# Variants of a minibinder against DcuR

The site on the Arenibacter DNA-binding transcriptional activator DcuR posed a mixed chemical problem. A helix with exposed hydrophobic side chains had aspartates at one end, lysines at the other and polar loops alongside. A binder had to cover the oily surface without stranding polar groups away from water.

Target sequence: MTYRLLQIDDDPVILFLHDKLLSKYTNSKIGQFENGKLVLDYILQNKDPNKHFMLLLDINMPVMNGWEFMDEISNYELKNNIKAIILTSSADNTDLKKSKTYPNVVNYIQKPLTREKIEKIPLLMKYLELTE

Starting binder, 94 residues: SPRRRGMTREEENAELIEDFLGMVRENRKRTKHQLSNHVSLLQEVLGRREEAREAEAVLREVEELKLGEEERERKKERVVDILIRVLLEARRRQ

This is the structural model for those sequences.
Amino acid sequence: MTYRLLQIDDDPVILFLHDKLLSKYTNSKIGQFENGKLVLDYILQNKDPNKHFMLLLDINMPVMNGWEFMDEISNYELKNNIKAIILTSSADNTDLKKSKTYPNVVNYIQKPLTREKIEKIPLLMKYLELTE
Amino acid sequence: SPRRRGMTREEENAELIEDFLGMVRENRKRTKHQLSNHVSLLQEVLGRREEAREAEAVLREVEELKLGEEERERKKERVVDILIRVLLEARRRQ
């Protein structure tokens, strides 16, 4: 079983600062992708029943947004291998309600990540510990 | 190199301020969505909510008002200028 943590966000400032924060909890490299198409391609190239991915997934991205990505992965047998935490800048409850329609979404967090938010999510802490 | 050791929260914040300031200065083009995320970083991670209120208000104008493209870009640039000013002030107090 391998566990990988991936960041998906079109903003290089967010990717950089979150990587610095998350790296305090792991020595492993955290994957970074700037849109849903790139991370989809990566996951499909690494499709394996024993590979598990936790996604820190922004919604508002060009090329393929976070919802389009979640819809696309439903076309593949990845239900047991993909878990997502939605990261959003919006205070709007629309995204929260929509996130609940996806069984692979295990949490919903308003950006930015903070030490407190990370430490309150046991499953995220598990992936940070196990990421290779 | 081993994992980070011996840094206080103050030292961590100073490093984040330097990194954030550098990235904001290097990339001048921003979408409204990206700027909103940057204001949130200042407020939530760096604890500079009061200092960020001006930037937050300008972003609200960009979102809520019918603005021409030139005025939208000017207001977004003003947000970048406010972010830089607040980060410089935060660095000085370190």

Binder helix 1 lay along target P12, V13, F16, L17 and K20, while helix 2 faced target D11, I14 and the loops bearing N60, S89 and P112. All structures and outcomes here were computed predictions, not measurements, and real binding may differ.

## The two binder helices

Trial 1 made R9E+M23F. Binder R9 had sat near the like-charged target R115, and M23 had rested on target P12, V13 and F16. Under this variant, interaction with the target was predicted to be strongly disfavoured, and the start remained the running best. No reliable binding arrangement emerged. A rigid ring may have fitted poorly where methionine could flex, but neither change was tested alone.

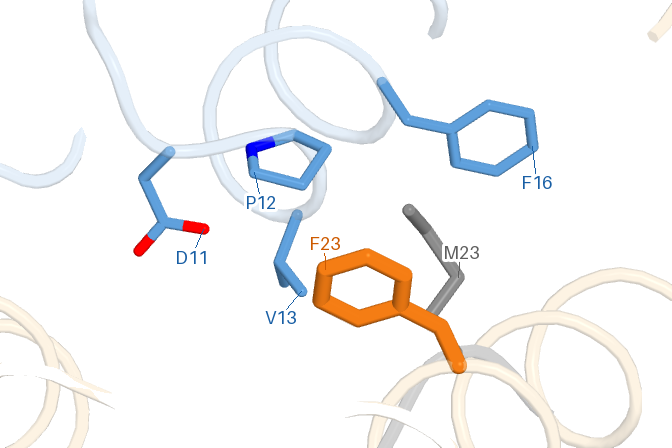
M23F laid onto the earlier pose, with the old side chain gray, the new one orange, and target D11, P12, V13 and F16 blue. Each close-up shows one of several predicted models, with close polar atoms joined by dashes; the discussion ignores those that don't recur across predictions.

Trial 2 made S40N, at a helix 2 serine that only grazed target K111 and P112. With the running best as the baseline, predicted affinity stayed about level, and the change was not kept. N40 hydrogen-bonded to the backbone of target K111, while binder E12 lost its salt bridge to target R115. The new bond may only have repaid the cost of taking an amide out of water.

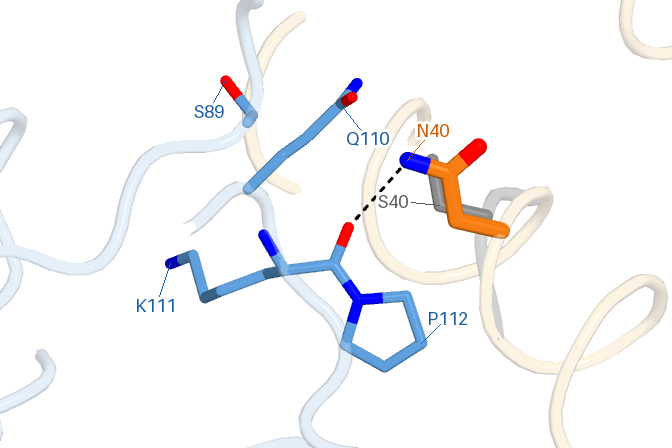
S40N beside target S89, Q110, K111 and P112.

Trial 3 made D19Y+S40N. Binder D19 had touched target F16 and formed a salt bridge with K20, while S40 lay at the edge of the target's K111 loop. This binder was expected to bind far more avidly than the running best, and it took that place. Y19 covered target P12, V13 and F16, and N40 bonded to the backbones of target S89 and K111. Binder H33 and S36 also gained hydrogen bonds. Since S40N alone had been neutral, the gain probably came mainly from laying an aromatic ring over a hydrophobic patch, although the changes may have cooperated.

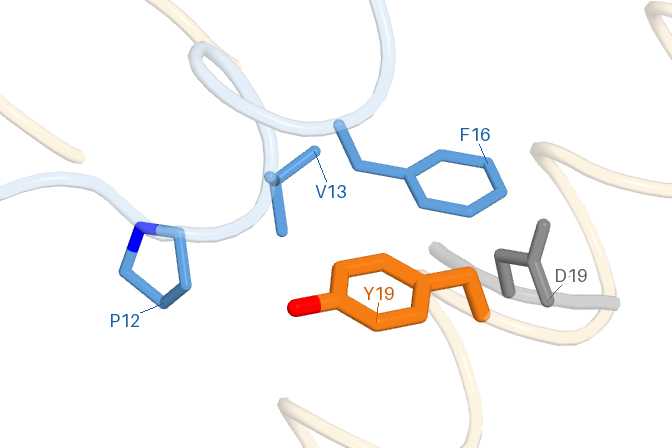
D19Y with target P12, V13 and F16, the old binder laid onto the new pose.

## Helix 1 and the loop before it

Trial 4 made R5L+Y19M. Binder R5 had no lasting target contact, whereas Y19 spanned target P12, V13 and F16. Set against the running best, the variant was a much weaker predicted binder and was dropped. L5 found no partner, and M19 reached only target F16. Uncovering P12 and V13 was the likelier cause, though the loop change could not be excluded.

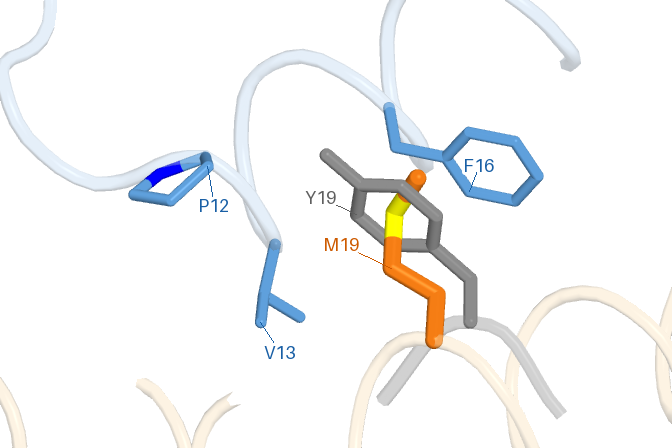
Y19M beside target P12, V13 and F16.

Trial 5 made M7K, at a binder loop residue with no settled contact. Interaction with the target was predicted to be essentially unaffected, and M7 stayed. K7 came near the like-charged target K20; a mobile, solvated loop could plausibly soften that repulsion.

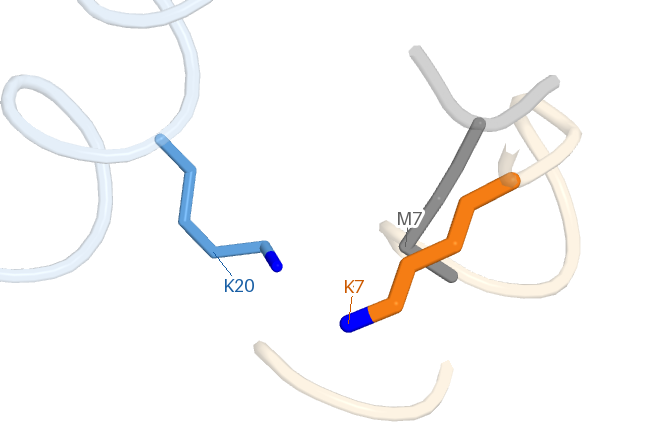
M7K beside target K20.

Trial 6 made E15W. Binder E15 had leaned on target F16 and paired with K20. Relative to the running best, the change sharply lowered computed affinity and was discarded. The binder could no longer be placed with confidence, so contacts offered no explanation. The bulky indole may have crowded this edge of the interface.

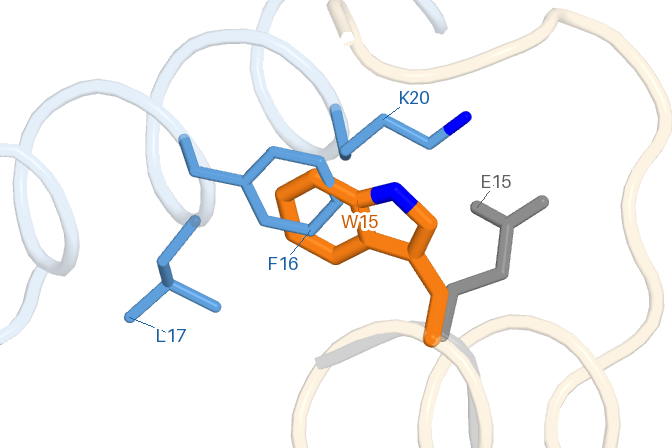
E15W laid onto the earlier pose, with target F16, L17 and K20.

## Helix 2 and the target loops

Trial 7 made H33T. Binder H33 had lain against target N60 and hydrogen-bonded to it. The variant was expected to bind less avidly than the running best, so H33 stayed. T33 still touched N60 but without the bond, and binder S36, N37 and L41 lost contacts with target S89, K111 and P112, respectively. The shorter side chain may have loosened the seating of helix 2 along these loops.

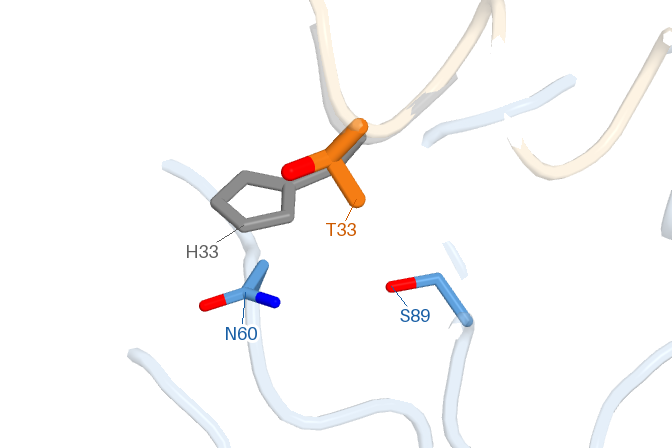
H33T beside target N60 and S89.

Trial 8 made N37R+N40E. Binder N37 had nestled among target I14, S89 and K111, and N40 had bonded to the S89 and K111 backbones. Against the running best, this was a far weaker binder in the prediction and was set aside. Its position on the target was uncertain. Arginine may have been too long, and glutamate cannot donate hydrogen bonds as asparagine does, but their effects were not separated.

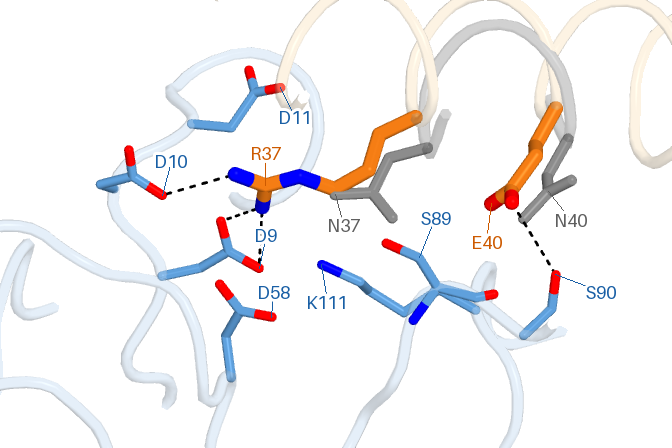
N37R+N40E with nearby target residues including D11, D58, S89 and K111.

Trial 9 made Y19S+N37R, replacing the ring over target P12, V13 and F16 and the amide beside target I14, S89 and K111. Interaction was computed to be heavily disfavoured, and the running best stood. No dependable complex was obtained. Serine was probably too small to cover the hydrophobic patch, and arginine may have crowded its site; either could have sufficed.

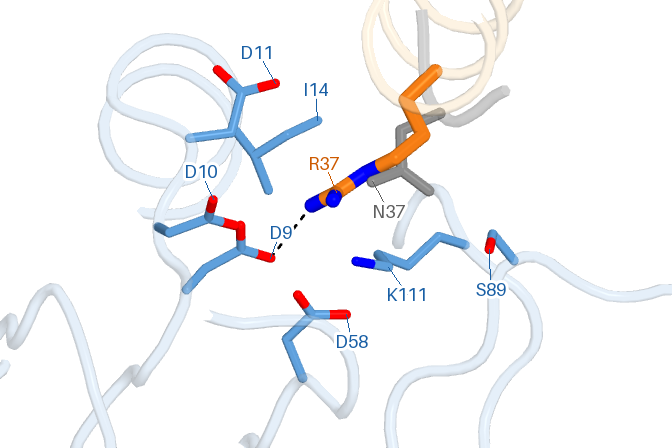
N37R with nearby target residues including D11, I14, S89 and K111.

## The centre of the interface

Trial 10 made Y19I alone, again at the tyrosine covering target P12, V13 and F16. Taking the running best as the baseline, it greatly lowered predicted affinity, and Y19 stayed. I19 touched only target F16, and binder L16 and L41 both lost contact with target L17. Hydrophobicity alone therefore seemed insufficient: as with methionine, the side chain apparently lacked the breadth to span the patch.

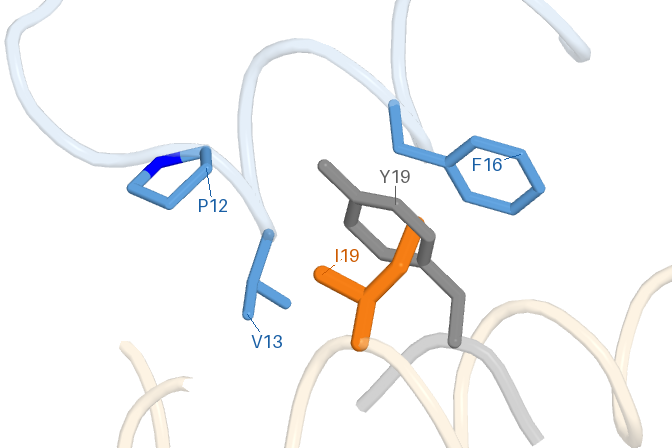
Y19I beside target P12, V13 and F16.

Trial 11 made N37Y, at the asparagine lying among target I14, S89 and K111. This binder was expected to bind much less avidly than the running best and was not kept. It had no well-defined placement. Together with the arginine variants, this suggested that position 37 had little room for a large side chain.

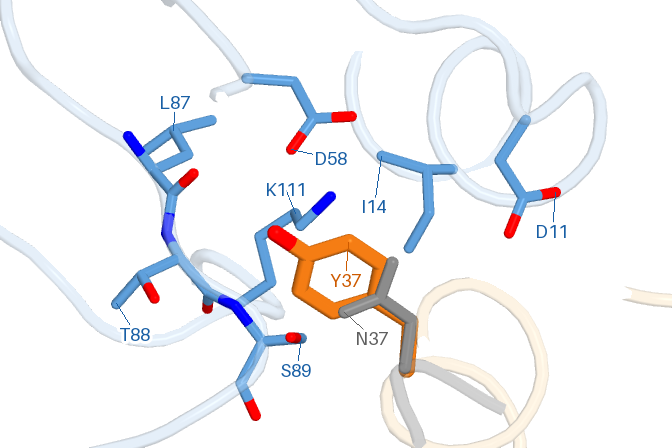
N37Y laid onto the earlier pose, with target residues including D11, I14, S89 and K111.

Trial 12 made L41I. Binder L41 had contacted target L17 and P112. Set against the running best, the variant was a stronger predicted binder and was carried forward. I41 kept the same partners, while binder H38 gained contact with target V13 and binder E44 formed a salt bridge with target K117. Branching nearer the backbone may have let helix 2 settle more snugly.

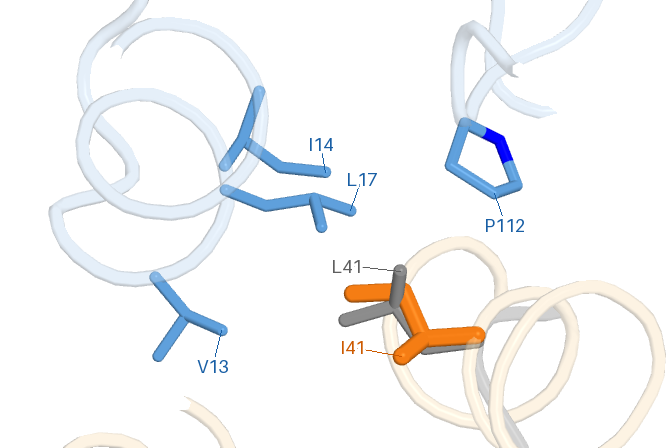
L41I beside target V13, I14, L17 and P112.

## The lysine-rich flank and the interface rim

Trial 13 made R5M+E15Y. In the running best, binder R5 hydrogen-bonded to the backbone of target K24, and E15 touched target F16 and paired with K20. Interaction was predicted to be disfavoured, and neither change was kept. M5 made no persistent contact, and Y15 retained only F16. The lost backbone bond or an awkward ring at position 15 could have been responsible.

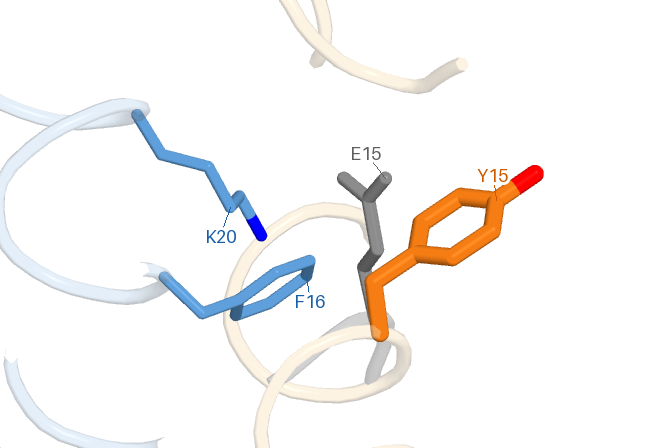
E15Y beside target F16 and K20.

Trial 14 made E12F+S36R. Binder E12 had formed a salt bridge with target K24, and S36 had bonded to the backbone of target S89. The pair raised modelled affinity above the baseline and became the running best. F12 lay against target L17, K20, L21 and K24, and R36 rested on S89. Binder N37 gained hydrogen bonds to target D11 and K111, although it and H33 lost contacts with S89. The phenyl ring plausibly buried the leucines and the lysines' hydrocarbon stems, but the adjustment along helix 2 could also have earned the gain.

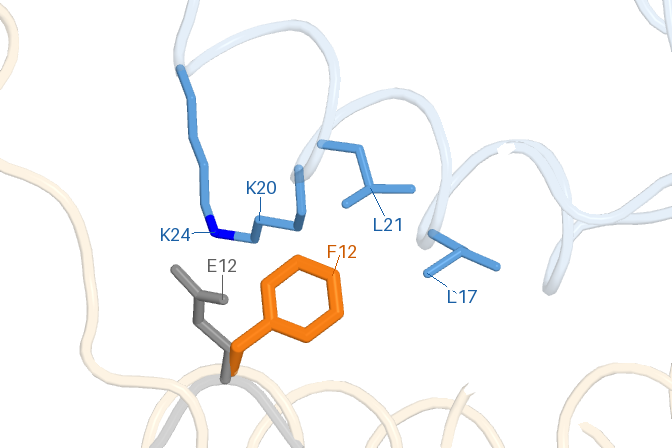
E12F beside target L17, K20, L21 and K24.

Trial 15 made R4Y, at a binder loop residue touching target K24, Y25 and T26. The variant was expected to bind about as avidly as the running best, and R4 stayed. Y4 lay on target K20 and S23 instead, apparently trading one peripheral contact patch for another of similar worth.

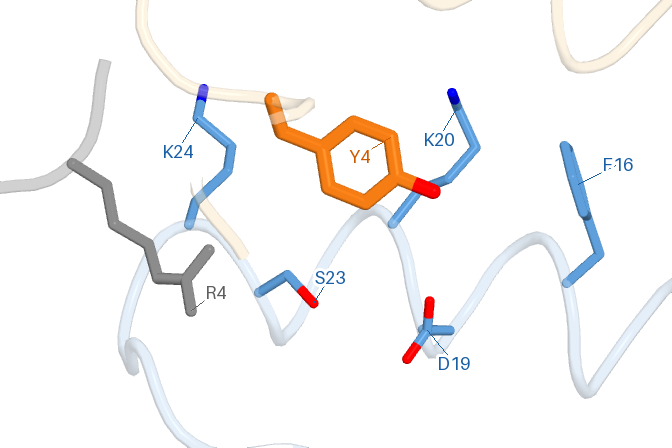
R4Y with target residues including K20, S23 and K24, the old binder laid onto the new pose.

Trial 16 made P2N. Binder P2 had only brushed target N27. Compared with the running best, this was a roughly equivalent predicted binder and was not adopted. N2 held no stable contact, consistent with a chain end that contributed little.

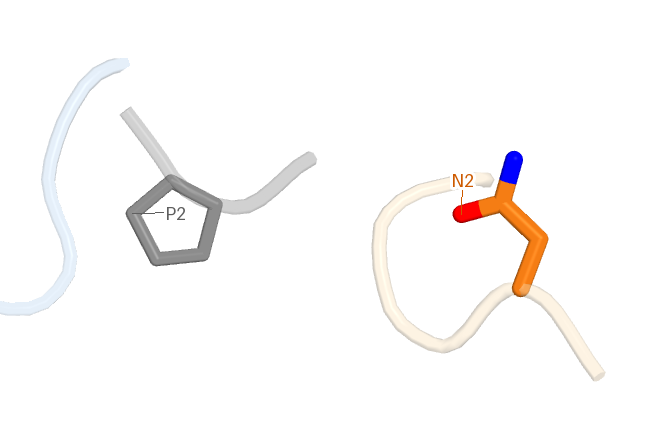
P2N, the old binder laid onto the new pose, with no target residue close enough to draw.

Trial 17 made E15R, at the binder glutamate paired with target K20. Interaction was computed to be about unaffected, and E15 stayed. R15 placed a positive charge near K20, so the salt bridge seemed dispensable, at least in this background. The earlier losses with tryptophan and tyrosine may therefore have owed more to ring shape than to the missing charge.

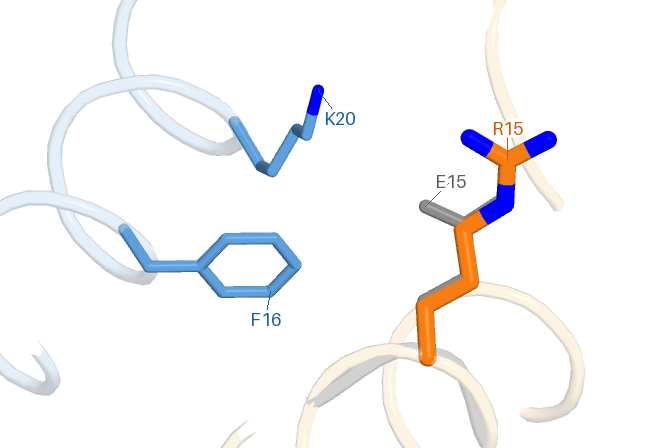
E15R beside target F16 and K20.

## The whole interface

The overall best was the trial 14 design, carrying E12F+D19Y+S36R+S40N+L41I. It was predicted to bind far better than the start, with a confidently modelled interface.

Final sequence: SPRRRGMTREEFNAELIEYFLGMVRENRKRTKHQLRNHVNILQEVLGRREEAREAEAVLREVEELKLGEEERERKKERVVDILIRVLLEARRRQ

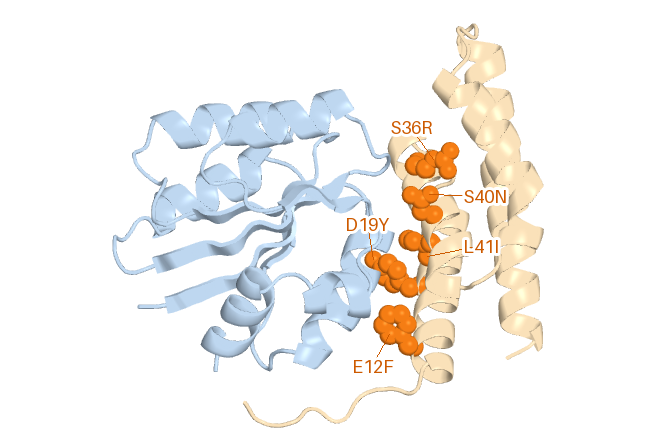
The final complex, with the target pale blue, the binder pale orange and side chains differing from the start as orange spheres.

On binder helix 1, the predictions favoured broad hydrophobic cover. The clearest preference was for tyrosine at position 19, spanning target P12, V13 and F16, with binder F20 and M23 alongside. Phenylalanine at 12, over target L17 and L21, was favoured together with arginine at 36, though their shares remained unknown.

On helix 2, they favoured close fit and hydrogen bonding: histidine at 33 for target N60, a compact asparagine at 37 between target D11 and K111, and isoleucine at 41 against target L17 and P112. Asparagine at 40 reached the target backbone but brought no gain alone.

The predictions argued against smaller, non-aromatic residues at binder position 19, bulky ones at 37, aromatic rings at 15 and threonine at 33. Single changes at loop positions 2, 4 and 7, and charge reversal at 15, mattered little beside shape at the centre of the interface.